Student: The target is actin-related protein 2/3 complex subunit 3, from Protostomia: DIIDETLYYFKANVFFRTYEVKSEVDRVLIYITLYVTECLKKLQRCSNKNQGLQEMYTLAISRFDIPGEAGFPLNAVYARPNSSTEAELMRQYLQQLRQEVGIRVCERVFSGEDGKPNKWWLCFAKKKFMDKSLSGPGQ

The starting design is a 66-residue minibinder: SRRERLYAKQAEIGQLALEFYKKNVKEIREDKSLSKEEKARQIREDGVNFLETVEVVKNMVDKLLQ

Predicted complex (target, then binder):
Amino acid sequence: DIIDETLYYFKANVFFRTYEVKSEVDRVLIYITLYVTECLKKLQRCSNKNQGLQEMYTLAISRFDIPGEAGFPLNAVYARPNSSTEAELMRQYLQQLRQEVGIRVCERVFSGEDGKPNKWWLCFAKKKFMDKSLSGPGQ
Amino acid sequence: SRRERLYAKQAEIGQLALEFYKKNVKEIREDKSLSKEEKARQIREDGVNFLETVEVVKNMVDKLLQ
Repeated sequence: DIIDETLYYFKANVFFRTYEVKSEVDRVLIYITLYVTECLKKLQRCSNKNQGLQEMYTLAISRFDIPGEAGFPLNAVYARPNSSTEAELMRQYLQQLRQEVGIRVCERVFSGEDGKPNKWWLCFAKKKFMDKSLSGPGQ
Repeated sequence: SRRERLYAKQAEIGQLALEFYKKNVKEIREDKSLSKEEKARQIREDGVNFLETVEVVKNMVDKLLQ
């Protein structure tokens, strides 16, 4: 599963800061990694898993850019949609991806028995992956 | 070489992870709100996270060298 694989390698990918894009799978991995960083920024302010899950859902359904839009951080490597129908399908796909990623990262951050957030995840909240961020204009 | 750069980066990350582990252990030991048992539990958990981080980086380097 691409989400679980990306979360497994997240810490390494952030440290390396460079990722060669060779396929569509690489593009999805890069997007997830950027999104996890935004998730961690929100989660560092959450006290428990339930609050974290609420914040992750809100983030996932918030307005976000898709390929072709000015604020999308990966326009250089993603093809823009060719029609409004493709754009809508891509938006639906990315929203579902964001929802699933948010749940899974939140579960990992709050996996400890004491209910406190995991420092080994939150230490990455201020790191930028490949000098990109999903929090730019239109996010 | 690419191999040499990847191993150098792995070593750098391992050192950063070790420093973070040591910092966390120090903070745990100095936390007066924690019982001796809770300190021991948190230090063990910190060690597991450290080892997992080192392992993930090694696995990524192995993957990149395939």

Where do they meet?

Tutor: Two binder helices cover a mostly helical site. Target W120 is surrounded by binder A17, F20 and Y21 from helix 1, and D46, N49, F50 and T53 from helix 2. Helix 1 also lies against target F15 and F16, while helix 2 runs across target Y8, Y9 and A12 and reaches a loop carrying target E113 and D114. Every structure and binding effect here is computed rather than measured.

Student: What does E38D do in helix 2?

Tutor: Predicted binding stays about the same, so the starting design remains the running best. The shorter side chain no longer sits near the like charge of target D114. However, binder R41 loses its salt bridge to D114, and binder E45 approaches the negative target E113, so these effects may cancel.

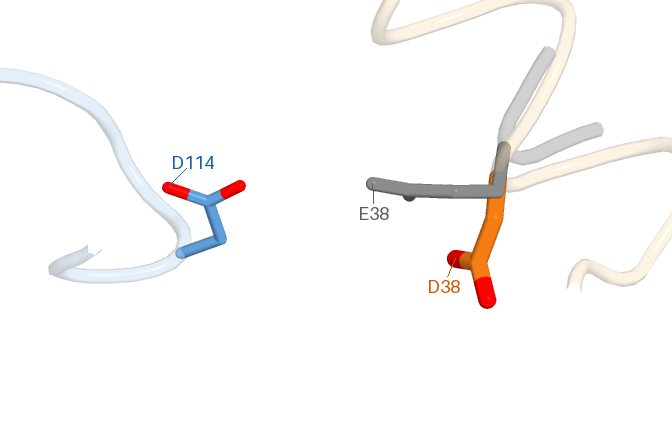
E38D beside target D114, with the old side chain gray, the new one orange and the target in blue. Each close-up shows one of several predicted models, with close polar atoms joined by dashes; only those that persist from model to model count as bonds in the text.

Student: And D46S+T53F, on the same helix?

Tutor: This mutant is predicted to bind worse and is dropped. Binder D46 rests against target W120 and hydrogen-bonds to it, whereas serine hardly reaches it. Binder F53 keeps the W120 contact and adds target K11 and F15, while binder K63 and L64 pick up target Y9 and F16, respectively. The lost hydrogen bond may outweigh this packing, or the ring may be too bulky. The pair cannot tell us which.

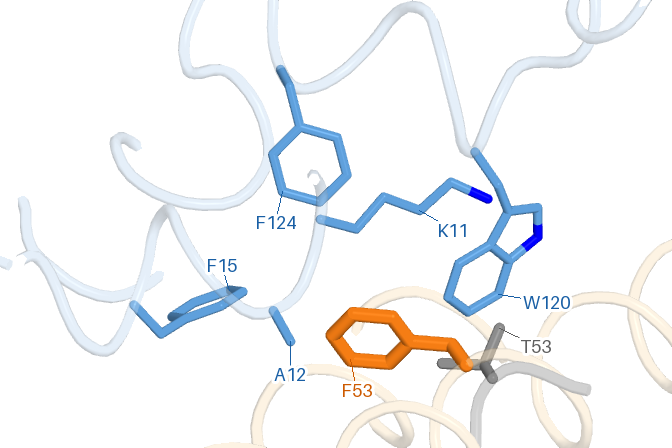
T53F with target K11, A12, F15, W120 and F124.

Student: What about I28F in helix 1?

Tutor: The modelled interface is no better or worse, and I28 stays. Isoleucine has no lasting target contact, while phenylalanine reaches target K119, and binder Q42 gains a hydrogen bond to target D114. These additions at the rim apparently count for little.

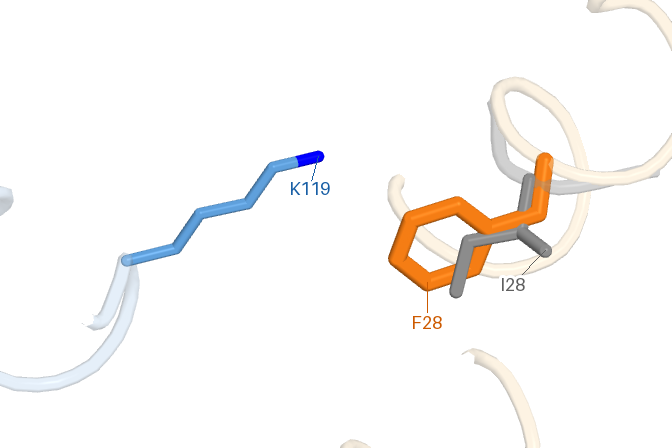
I28F with target K119.

Student: How does F20L+N59T fare, with one mutation in each helix?

Tutor: It is predicted to bind far worse and is discarded. Binder F20 originally lies against target K119, W120 and C123, and binder N59 hydrogen-bonds to target Y8. The mutant cannot be placed reliably on the target, so its contacts are unknown, and either mutation could be responsible.

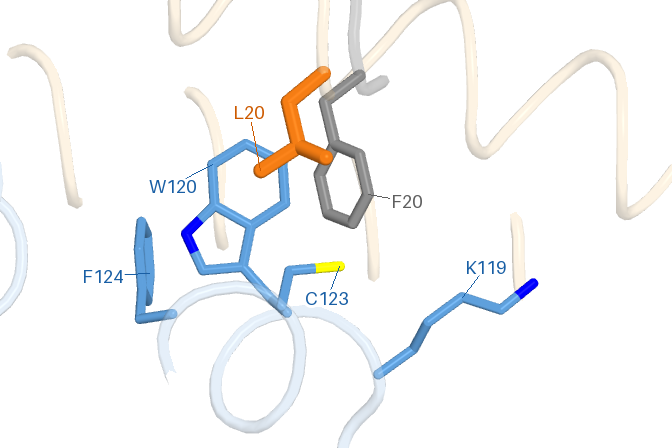
F20L with target K119, W120, C123 and F124.

Student: What happens with F50M in helix 2?

Tutor: There is essentially no change in predicted binding, so the running best stands. Methionine touches target W120 just as phenylalanine does, suggesting that a flexible hydrophobic chain can stand in for this ring.

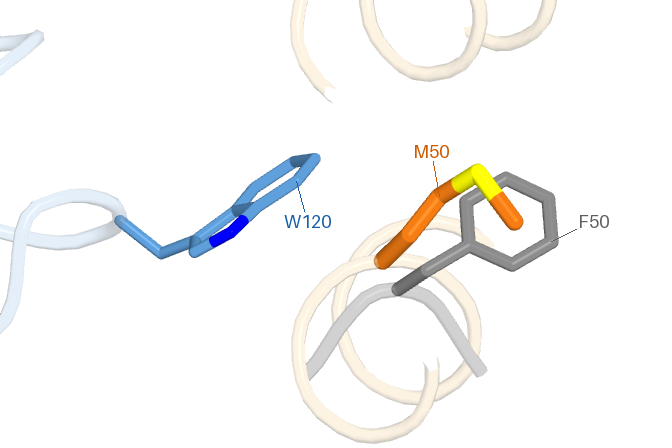
F50M with target W120.

Student: And F20V by itself?

Tutor: The modelled interface deteriorates sharply, leaving no trustworthy bound arrangement, and F20 is retained. Valine is probably too short to span target K119, W120 and C123, and its branching near the backbone suits helices poorly. This makes F20L a plausible culprit in the earlier pair, without clearing N59T.

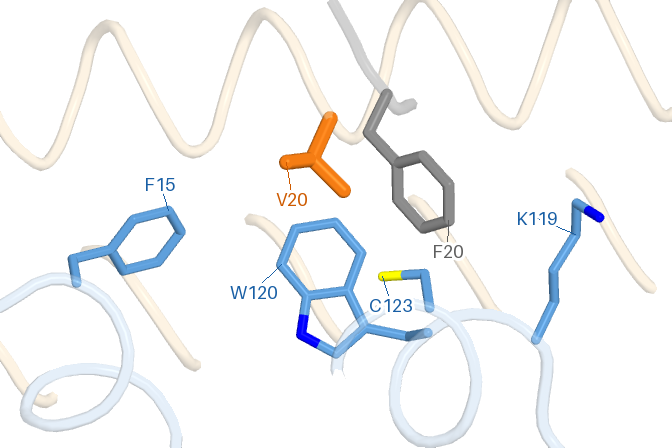
F20V with target F15, K119, W120 and C123.

Student: What comes of I13M+N24I in helix 1?

Tutor: That mutant is predicted to bind much worse and is set aside. Binder I13 sits against target F15 and F16, while binder N24 only grazes target K119 and W120. Methionine might fit the aromatic patch less well, but without a dependable model of the complex, neither mutation can be singled out.

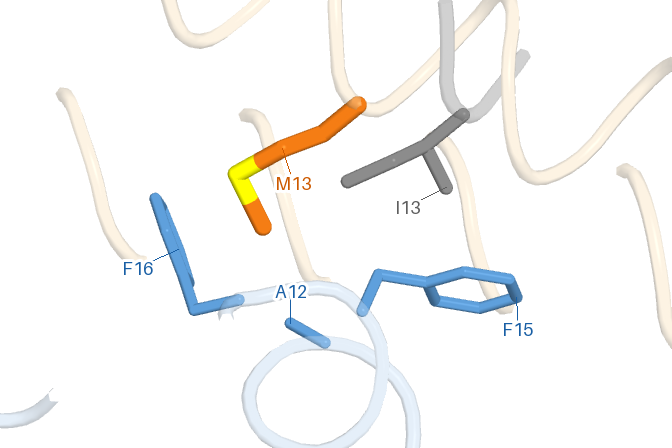
I13M with target A12, F15 and F16.

Student: How about A17P+N49S?

Tutor: Predicted binding is far worse, and neither mutation is kept. Binder A17 and N49 both touch target W120, and N49 also hydrogen-bonds to target N118. The mutant's placement is too uncertain to read new contacts. Proline lacks a backbone NH and could distort helix 1, while serine could cost helix 2 its bond to the target.

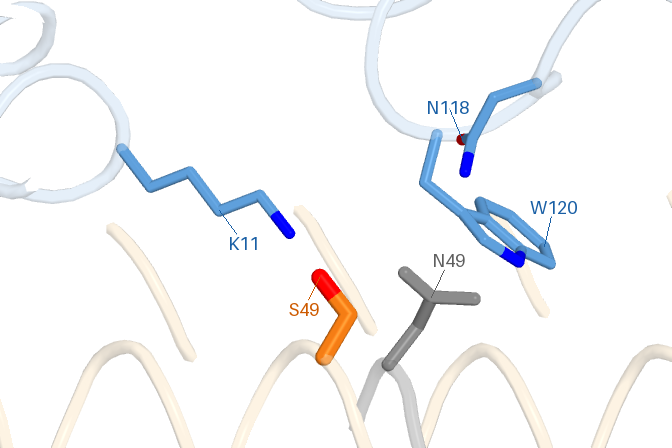
N49S with target K11, N118 and W120.

Student: What does Y21H do in helix 1?

Tutor: It is predicted to bind better and becomes the running best. Both tyrosine and histidine lean on target W120, so the contacts do not explain the gain. Perhaps the smaller ring fits more easily among its neighbours.

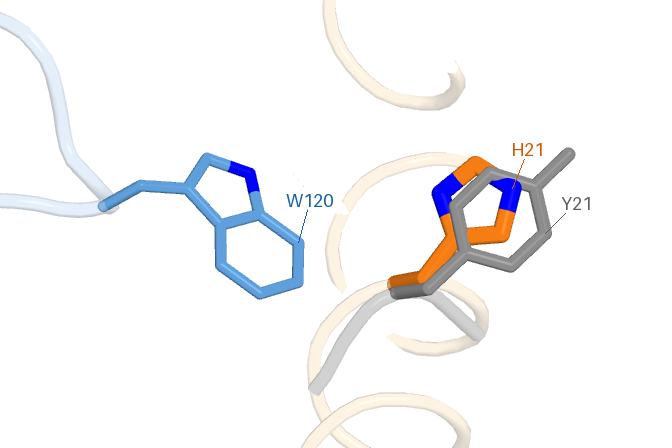
Y21H with target W120.

Student: With H21 in place, what about M60K in helix 2?

Tutor: The modelled interface improves, and K60 is carried forward. Like methionine in the running best, lysine lies along target Y9, A12 and F16, but it adds a hydrogen bond to target N13. Its carbon chain seems to preserve the hydrophobic packing while its amino group finds a polar partner.

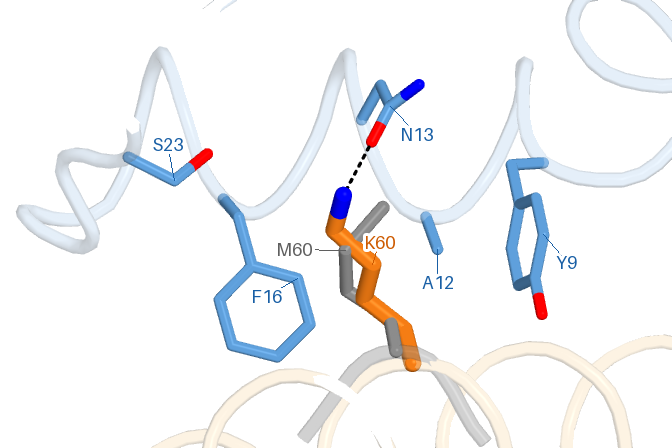
M60K with target Y9, A12, N13 and F16.

Student: What if N49S alone is added to that design?

Tutor: The mutant is predicted to bind far worse, so N49 stays. Serine still touches target W120 but loses the hydrogen bond to target N118, probably because it is too short. Elsewhere, binder E27 gains a salt bridge to target K119, and binder E45 is no longer near the like charge of target D114. Neither compensates, which suggests that the N118 bond matters greatly.

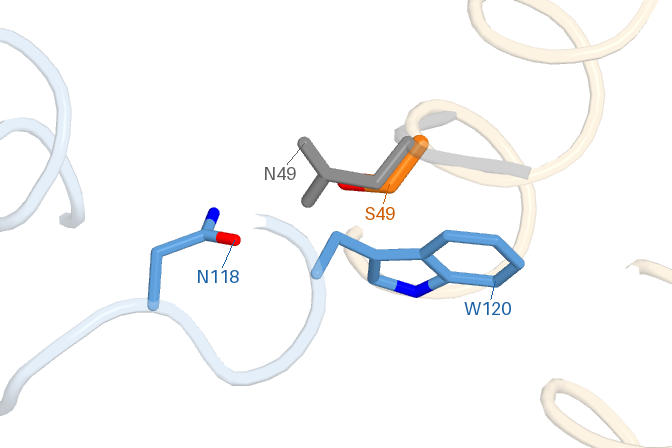
N49S with target N118 and W120, the old binder overlaid on the new pose.

Student: And F50M+T53L in helix 2?

Tutor: Together they are predicted to bind better, and both join the running best. Both positions keep their contact with target W120, and leucine also reaches target K11. Binder E27 pairs with target K119, binder L64 meets target F16, and the close approach of binder E45 to target D114 disappears. Since F50M was neutral earlier, leucine's added hydrophobic surface may be the main help, but the background has changed and T53L is not tested alone.

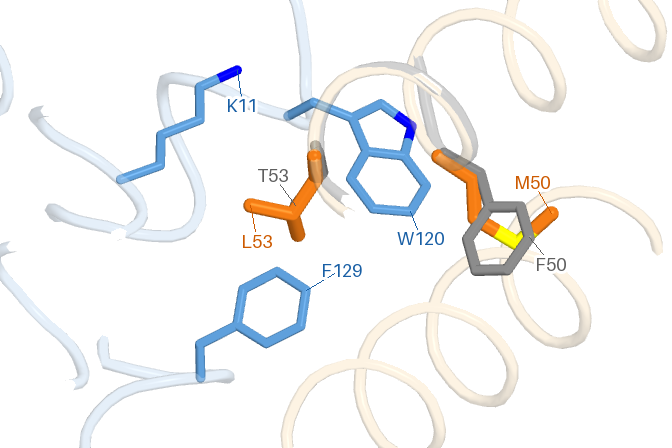
F50M+T53L with target K11, W120 and F129, the old binder overlaid on the new pose.

Student: What is the effect of R41N, near the start of helix 2?

Tutor: The modelled interface deteriorates, and R41 is kept. In the running best, arginine forms salt bridges with target E113 and D114, while the short, neutral asparagine finds no steady partner. Binder E38 also ceases to sit near target D114, but that relief apparently cannot replace a positive charge facing the acidic loop.

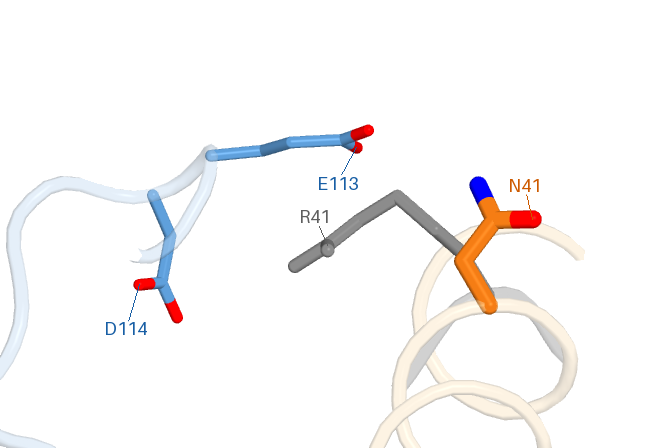
R41N with target E113 and D114.

Student: How does N24Y+N49H turn out?

Tutor: It is predicted to bind much worse and is not adopted. In helix 1, tyrosine turns a glancing contact with target K119 and W120 into real packing. In helix 2, histidine stays against target W120 but loses the hydrogen bond to target N118. That echoes N49S and points toward the missing bond, although N24Y may contribute.

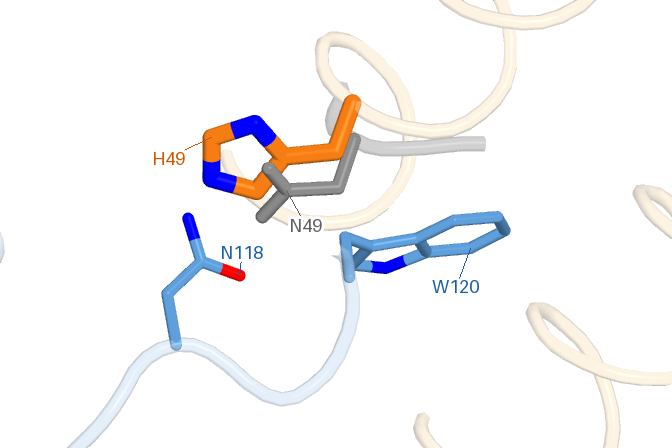
N49H with target N118 and W120.

Student: What about K9N+V56F?

Tutor: Here the modelled interface deteriorates badly, leaving the running best unchanged. Binder K9 in helix 1 stretches over target F15 and F16, whereas asparagine only brushes F16. Binder V56 in helix 2 touches target Y8 and Y9, but phenylalanine keeps only Y8. Binder N59 also loses its hydrogen bond to target Y8, and binder K60 its contact with target Y9. The larger ring may push this stretch of helix away, though its effect cannot be separated from that of K9N.

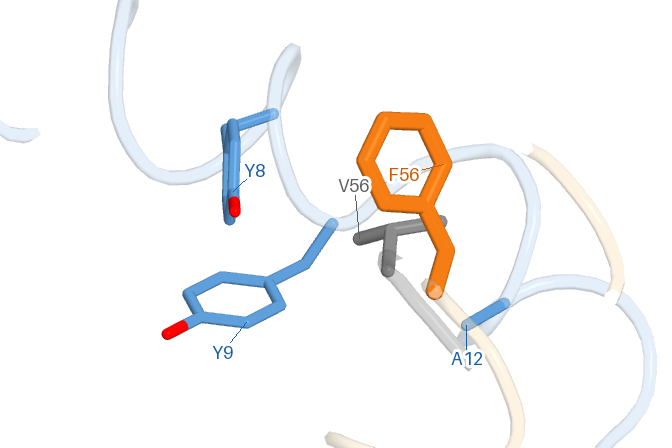
V56F with target Y8, Y9 and A12.

Student: And E55F in helix 2?

Tutor: This mutant is predicted to bind worse, so E55 remains. Neither side chain holds a consistent contact with the target, so the contacts offer no explanation. An exposed position may simply suit glutamate better than an aromatic ring.

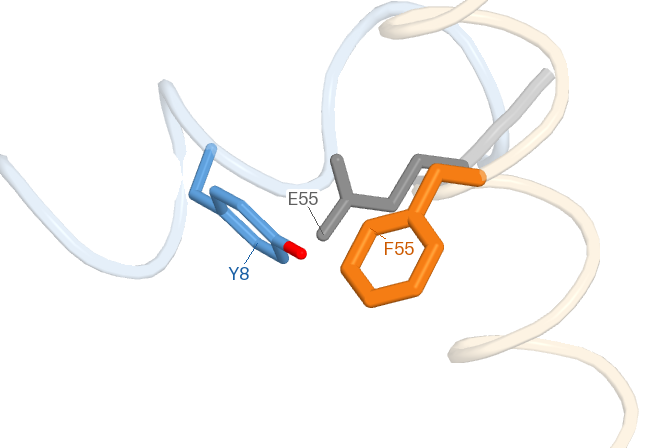
E55F with target Y8.

Student: Which design is best overall?

Tutor: The one carrying Y21H+F50M+T53L+M60K, which is predicted to bind far better than the start and has a confidently modelled interface: SRRERLYAKQAEIGQLALEFHKKNVKEIREDKSLSKEEKARQIREDGVNMLELVEVVKNKVDKLLQ

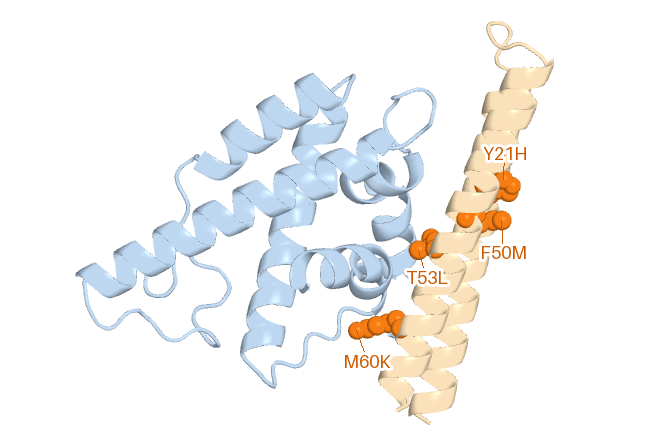
The final complex, with the target pale blue, the binder pale orange and side chains that differ from the start as orange spheres.

Student: So what does this target want from a binder?

Tutor: The predictions favor a close-fitting shell around target W120. On the binder, that means phenylalanine at 20, histidine over tyrosine at 21, and methionine at 50 together with leucine at 53. Asparagine at 49 appears especially important for its hydrogen bond to target N118. Binder A17 and the hydrogen-bonding D46 complete the shell, though the evidence for them comes from paired mutations.

Over target Y8, Y9, F15 and F16, the favored binder keeps K9, I13, V56 and N59, again judged only in pairs, and uses lysine at 60 to combine packing with a hydrogen bond to target N13. Arginine at binder position 41 complements target E113 and D114.

The predictions argue against shrinking binder F20, replacing N49 or removing the charge of R41, and probably against proline within helix 1. Extra aromatic bulk is no shortcut either, since no mutant placing it at binder position 24, 28, 53, 55 or 56 is predicted to bind better.